# A nanobody against a dinitrogenase iron-molybdenum cofactor biosynthesis domain

A site built from strands, a helix and neighbouring loops poses a mixed chemical problem: a binder has to cover nonpolar side chains while finding partners for the polar groups that it takes out of water. Here the site belongs to a dinitrogenase iron-molybdenum cofactor biosynthesis domain-containing protein from unclassified Planctomycetota, and the binder is a nanobody (VHH) of 116 residues.

The target sequence is: MNPNDGRRRIALPLTGGRLAEHFGRCEQFVIYQTDPERGSVGPCEMVAAPPHQPGMLPGWLAEKGVDVIIARGMGPRAVREFESRGIEVVVGATDDHANTIILSYLSGDLASGGNVCDH

The starting nanobody is: EVKLVESGGGLVQPGGSLRLSCAASGSSFSINFMGWYRQTPGKQRDLVADINSVGLINYGDSVKGRFTISRDNTKNTVYLQMNSLKPEDTAVYYCYGVFVWEGIYWGQGTQVTVSS

Residues are numbered sequentially along each chain, without an antibody numbering scheme. All structures and binding effects are model predictions, so experiments might show something different.

In the starting complex, binder F33 in CDR1 lies between target strand residue Y32 and helix residues N99, I102 and L103. CDR2 reaches from target C44 and M46 to the loop bearing G17 and R18, while CDR3 follows the target strand around V41. Each mutant is made from, and compared with, the running best, initially this starting design.

## The helix face and the strand beside it

Swapping in F33S+L56Q is predicted to leave the nanobody a much weaker binder. Serine at binder position 33 only grazes target N99, giving up the ring's contacts with Y32, I102 and L103. In CDR2, glutamine 56 keeps the leucine's contact with target M46 and hydrogen-bonds to the G17 backbone, but loses L14. Reduced nonpolar burial is a likely cause, although the cost cannot be divided between the substitutions.

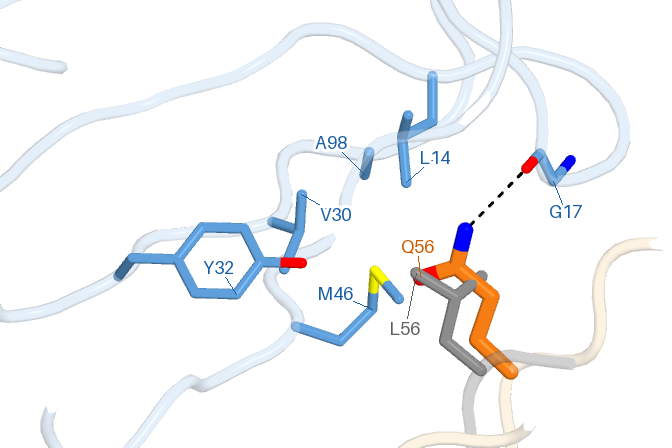
L56Q is shown with the old side chain in gray, the new one in orange, and target residues, including L14, G17 and M46, in blue. Here and below, any dashes link polar atoms that lie close in one sampled model; the text goes by what most predictions agree on, which may be fewer bonds.

In terms of predicted binding, W101K is a large step backward from the running best. The CDR3 tryptophan spreads over target R7, Q33 to D35 and V41 to P43, and its backbone hydrogen-bonds to that of V41. With lysine there is no reliable pose from which to read new contacts. A flexible, charged chain is plausibly a poor replacement for the broad indole ring.

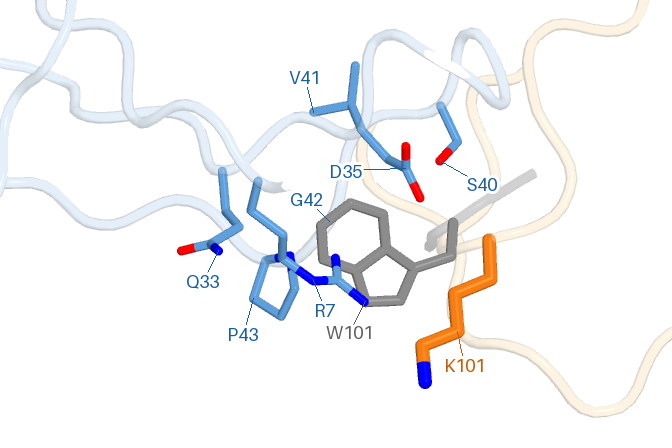
W101K is shown with target R7, Q33, D35 and S40 to P43.

Checked in silico, N32V looks like an upgrade. The CDR1 asparagine hydrogen-bonds to the backbone of target V41 and G42, whereas valine simply rests against V41. Those bonds may do little more than repay the cost of dehydrating the amide, so that a compact nonpolar contact is worth more. N32V is carried forward.

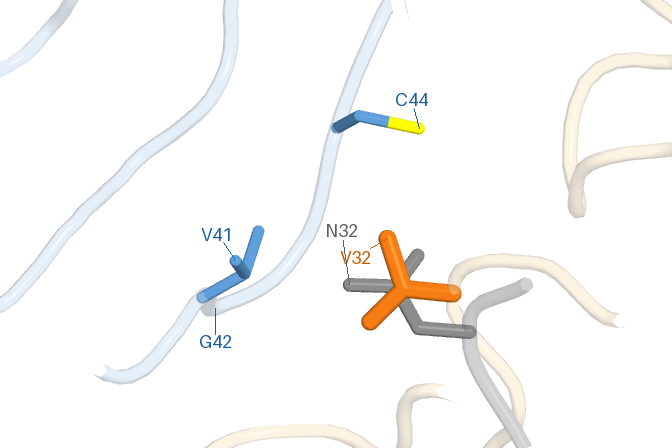
N32V is shown beside target V41, G42 and C44.

According to the prediction, F33D+N52Q makes the binder worse at holding the target. Aspartate 33 retains only a faint contact with target N99, and binder V98 parts from target L103. In CDR2, glutamine 52 replaces marginal contacts with a hydrogen bond to target Y32, and binder Y96 gains one to target N99. These bonds may fail to offset a charge in the ring's largely nonpolar site, but neither substitution is tested alone.

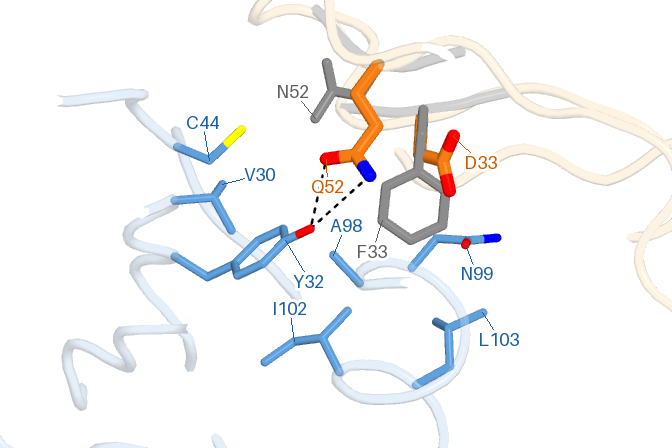
F33D+N52Q is shown with target residues including Y32, C44, N99 and L103.

Swapping in W101K, now alongside V32, is expected to give a weaker binder. This time the lysine has a defined pose and preserves the backbone hydrogen bond to target V41, but none of the tryptophan's packing. Contacts elsewhere shift both ways: binder V32 gains target Y32 and C44, for example, while binder V98 loses target L103. Backbone pairing alone appears insufficient.

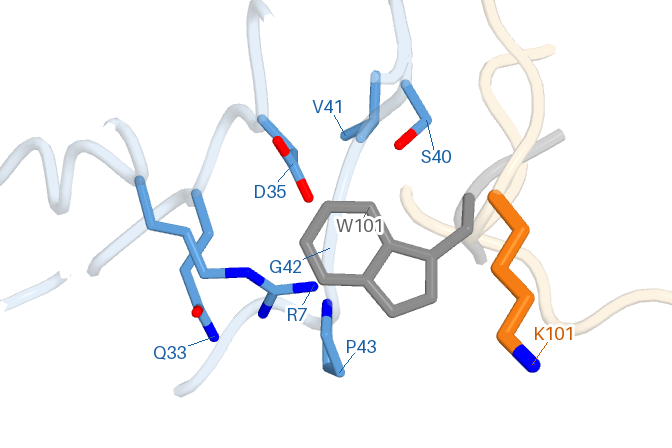
W101K is shown near target R7, Q33, D35 and V41.

For modelled binding, V32M is a large step backward. Binder valine 32 touches target V41, and methionine extends this to G42, P43 and C44. However, binder V98 loses target V41 and binder V54 loses target E45. The longer chain may crowd its neighbours away from the strand, so that more contact at one position makes a poorer interface overall.

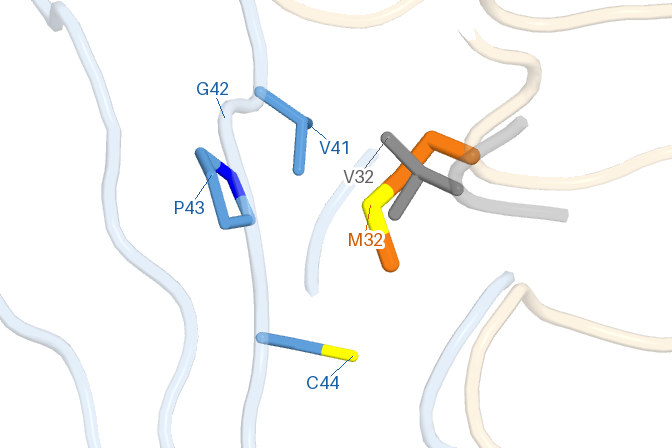
V32M is shown along target V41 to C44.

Evaluated computationally, W101Q looks like a severe downgrade. Glutamine keeps the backbone bond to target V41 but loses the indole's packing, and new contacts from binder V32 and N52 to target C44 do not rescue it. Because glutamine is neutral, the missing ring explains the losses at this position better than lysine's charge does.

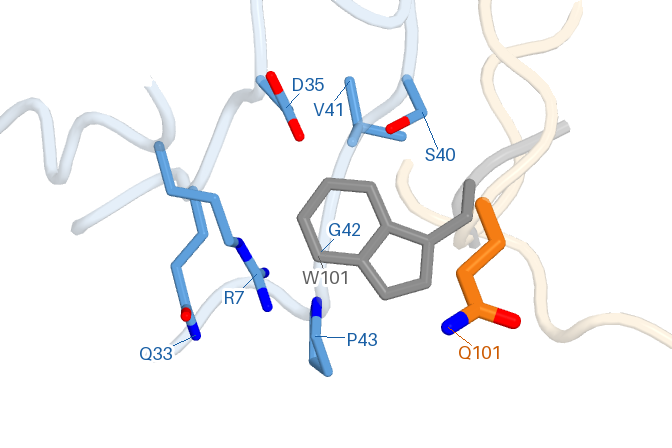
W101Q is shown with target R7, Q33, D35 and S40 to P43.

## The CDR2 surface and adjoining CDR1

The prediction for Y59N is a binder no better or worse at holding the target. Binder residue 59 hydrogen-bonds through its backbone, to target R18 before and H97 afterwards. An interaction made by the main chain probably asks little of the side chain. The running best keeps Y59.

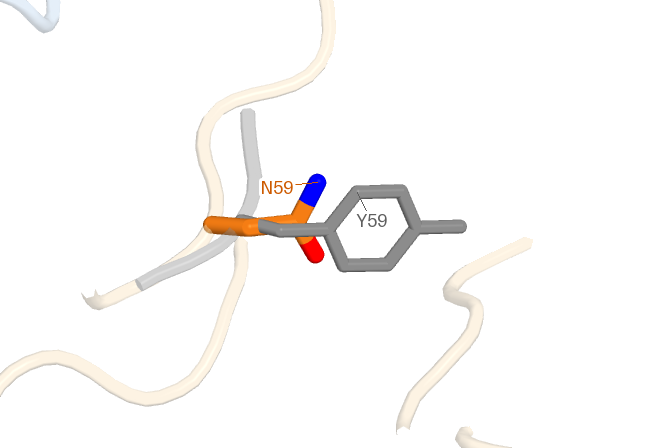
Y59N is shown with no target residue close enough to be drawn.

Introducing V54T is predicted to leave an about equally good binder. Threonine has nearly the shape of valine and lies against the same target residues, C44, E45 and M46. This CDR2 position seems to accept a hydroxyl in place of a methyl group without profiting from it, and V54 stays.

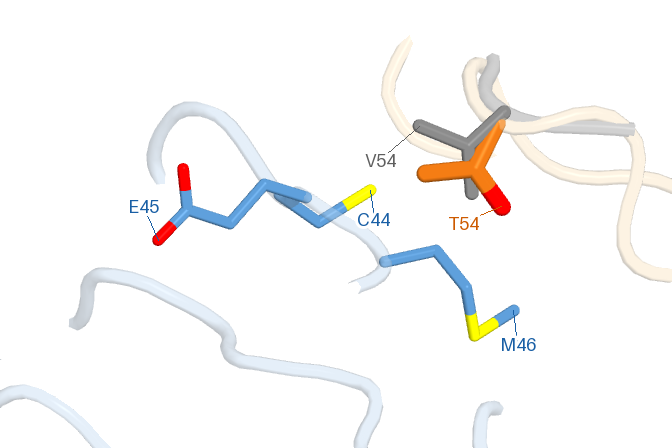
V54T is shown beside target C44, E45 and M46.

In terms of computed binding, F33Y is a step backward from the running best. Tyrosine still meets target N99 and L103 and adds a hydrogen bond to the N99 backbone, but it loses phenylalanine's contacts with target Y32 and I102. Accommodating the hydroxyl probably shifts the ring from its seat between strand and helix.

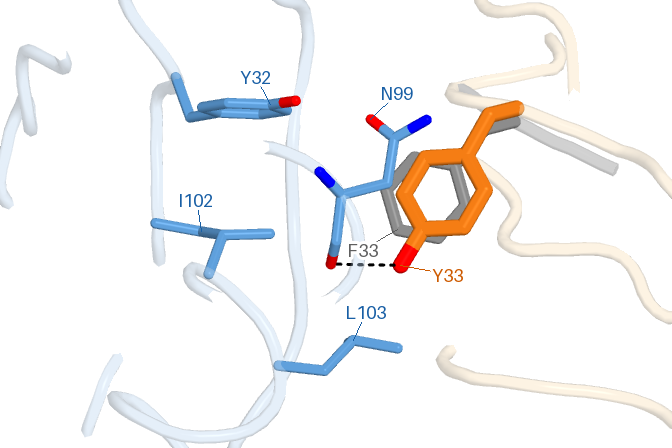
F33Y is shown among target Y32, N99, I102 and L103.

In silico, D50N+S53R looks like a major downgrade. Asparagine 50 touches and hydrogen-bonds to target N99 as aspartate does, while arginine 53 finds no stable partner where serine brushes target C44. These contacts do not explain the loss. Both substitutions make CDR2 more positive, which might matter, but their effects are not separated.

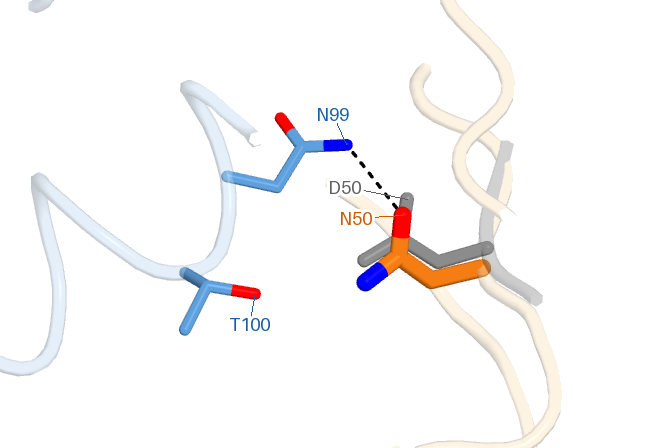
D50N is shown beside target N99 and T100.

According to the model, V32S makes the binder worse at holding the target. Serine trades valine's contact with target V41 for a hydrogen bond to the G42 backbone, and binder V54 loses target E45. Taken with asparagine and methionine, this suggests that position 32 is best served by a side chain both compact and nonpolar.

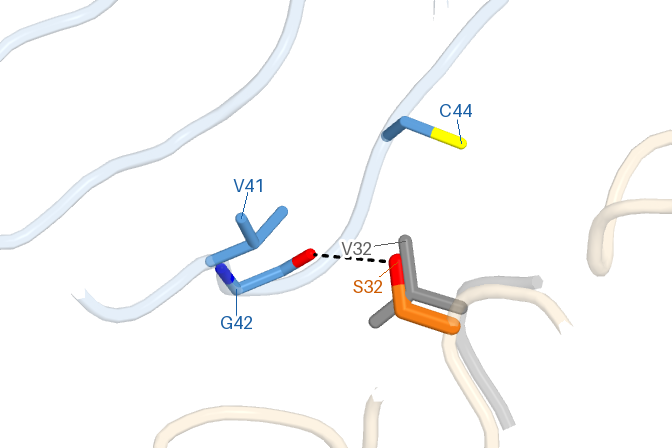
V32S is shown with target V41, G42 and C44.

Swapping in N52M is predicted to yield a stronger binder. Asparagine only skims target Y32, C44 and N99, whereas methionine settles against Y32 and N99. Its flexible, nonpolar chain plausibly fills space between strand and helix. The gain comes despite lost contacts from binder L56, N58 and V98 to target L14, H97 and L103, respectively. N52M joins N32V in the running best.

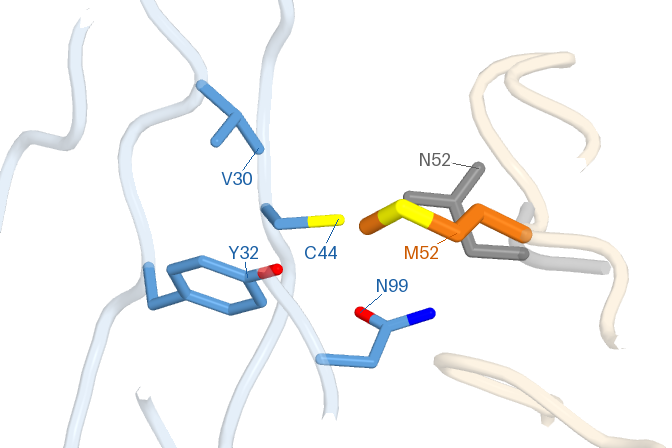
N52M is shown among target V30, Y32, C44 and N99.

## CDR3 along the target strands

For predicted binding, Y96N+V100T is an improvement over the running best. Binder position 96 remains marginal, grazing target N99 and L103 as tyrosine and only L103 as asparagine. Threonine 100 covers target G42 and P43 as valine does. Farther away, binder N58 gains hydrogen bonds to target R18 and the G17 backbone, so the benefit may come from a small shift in seating. Neither substitution can be credited alone, and both are carried forward.

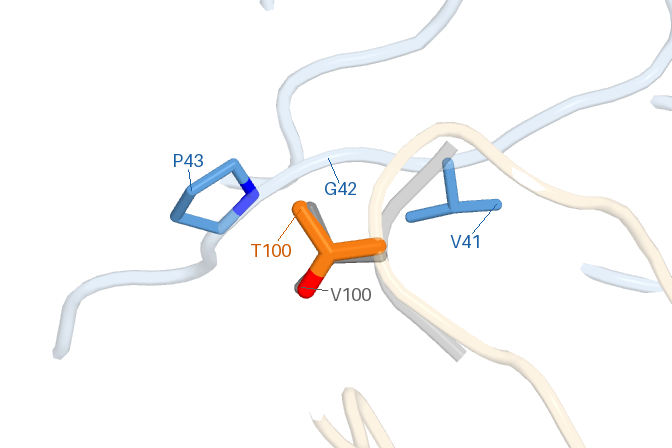
V100T is shown beside target V41, G42 and P43.

Checked by computation, E102I looks like a wash. Glutamate and isoleucine alike make only glancing contact with target S40. Indifference to so large a chemical change suggests that this side chain lies mostly outside the interface, and E102 is retained.

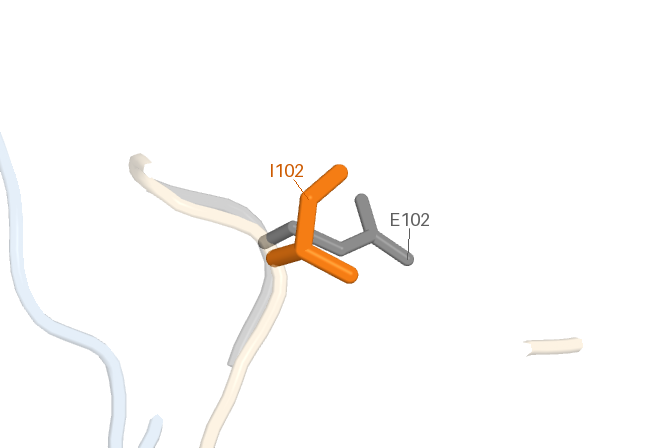
E102I is shown with no target residue near enough to appear.

By the prediction, binder substitution T100R leaves the hold on the target about the same. Arginine lies over target G42 and P43 as threonine does, presumably using its aliphatic stem. Binder V32 loses contact with target V41 and C44 without an evident net cost, a caution against reading too much into individual contacts. The running best is unchanged.

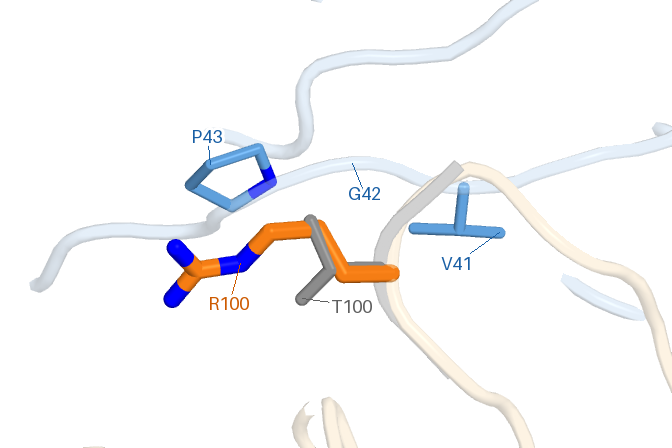
T100R is shown with target V41, G42 and P43.

Introducing G103Y is expected to leave a binder of much the same strength. Glycine lies at the fringe of target G39 and S40, and tyrosine makes no lasting target contact. Binder Y37 gains target L103 while binder V32 loses target V41. An aromatic ring apparently adds little without a surface to cover, and G103 stays.

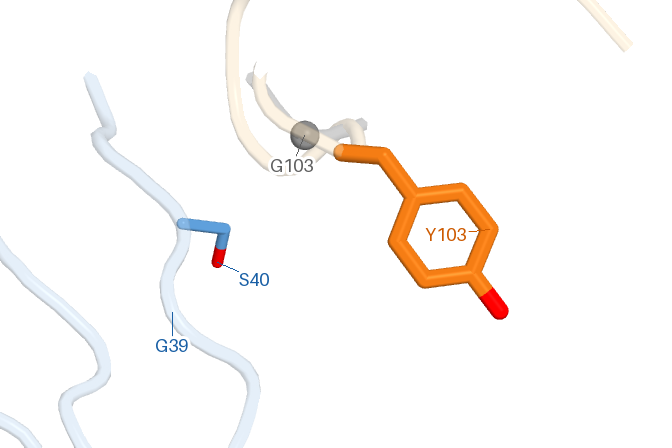
G103Y is shown near target G39 and S40.

In modelled binding, W101T is a large step backward. Threonine preserves the backbone bond to target V41 but abandons the surface that tryptophan covers, and binder N58 loses its hydrogen bond to target R18. New contacts from binder Y37 and I104 to the target helix do not compensate. As with lysine and glutamine, the absent indole is the likeliest cause.

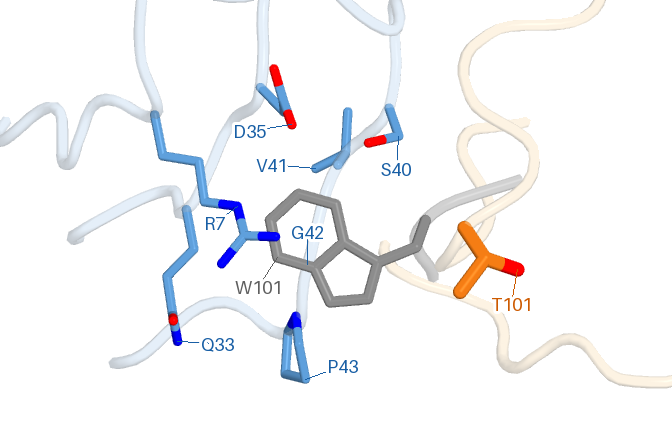
W101T is shown with target R7, Q33, D35 and S40 to P43.

## The interface as a whole

The best design carries N32V+N52M+Y96N+V100T. It is predicted to bind far better than the starting nanobody, and its interface is modelled with confidence.

Its sequence is: EVKLVESGGGLVQPGGSLRLSCAASGSSFSIVFMGWYRQTPGKQRDLVADIMSVGLINYGDSVKGRFTISRDNTKNTVYLQMNSLKPEDTAVYYCNGVFTWEGIYWGQGTQVTVSS

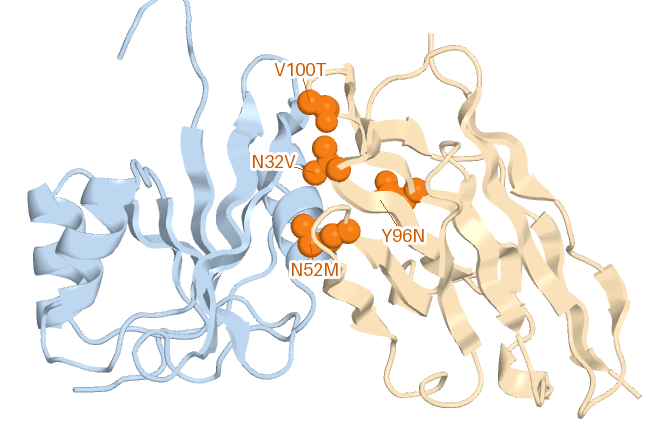
The whole final complex is shown with the target in pale blue, the binder in pale orange, and the side chains that differ from the start as orange spheres.

The predictions favor well-fitted nonpolar side chains against the target's strands and helix. Binder position 101 calls for tryptophan, which combines broad packing with backbone pairing to target V41. Position 33 prefers phenylalanine between target Y32 and the helix, position 52 benefits from methionine against target Y32 and N99, and position 32 suits a compact valine beside target V41. Around this core, the favored design retains polar links from binder Y37 to target T100, from binder D50 to target N99, and from binder N58, Y59 and D61 to target R18. Binder N96 and T100 are supported as a pair.

The predictions argue against replacing the indole at 101 with a smaller polar or charged chain, making position 33 more polar, making position 32 polar or long, and combining D50N with S53R. Binder positions 54, 59, 100, 102 and 103 tolerate the single substitutions tried, without gain. On this target, a new hydrogen bond is not favored when it comes at the price of well-fitted nonpolar packing.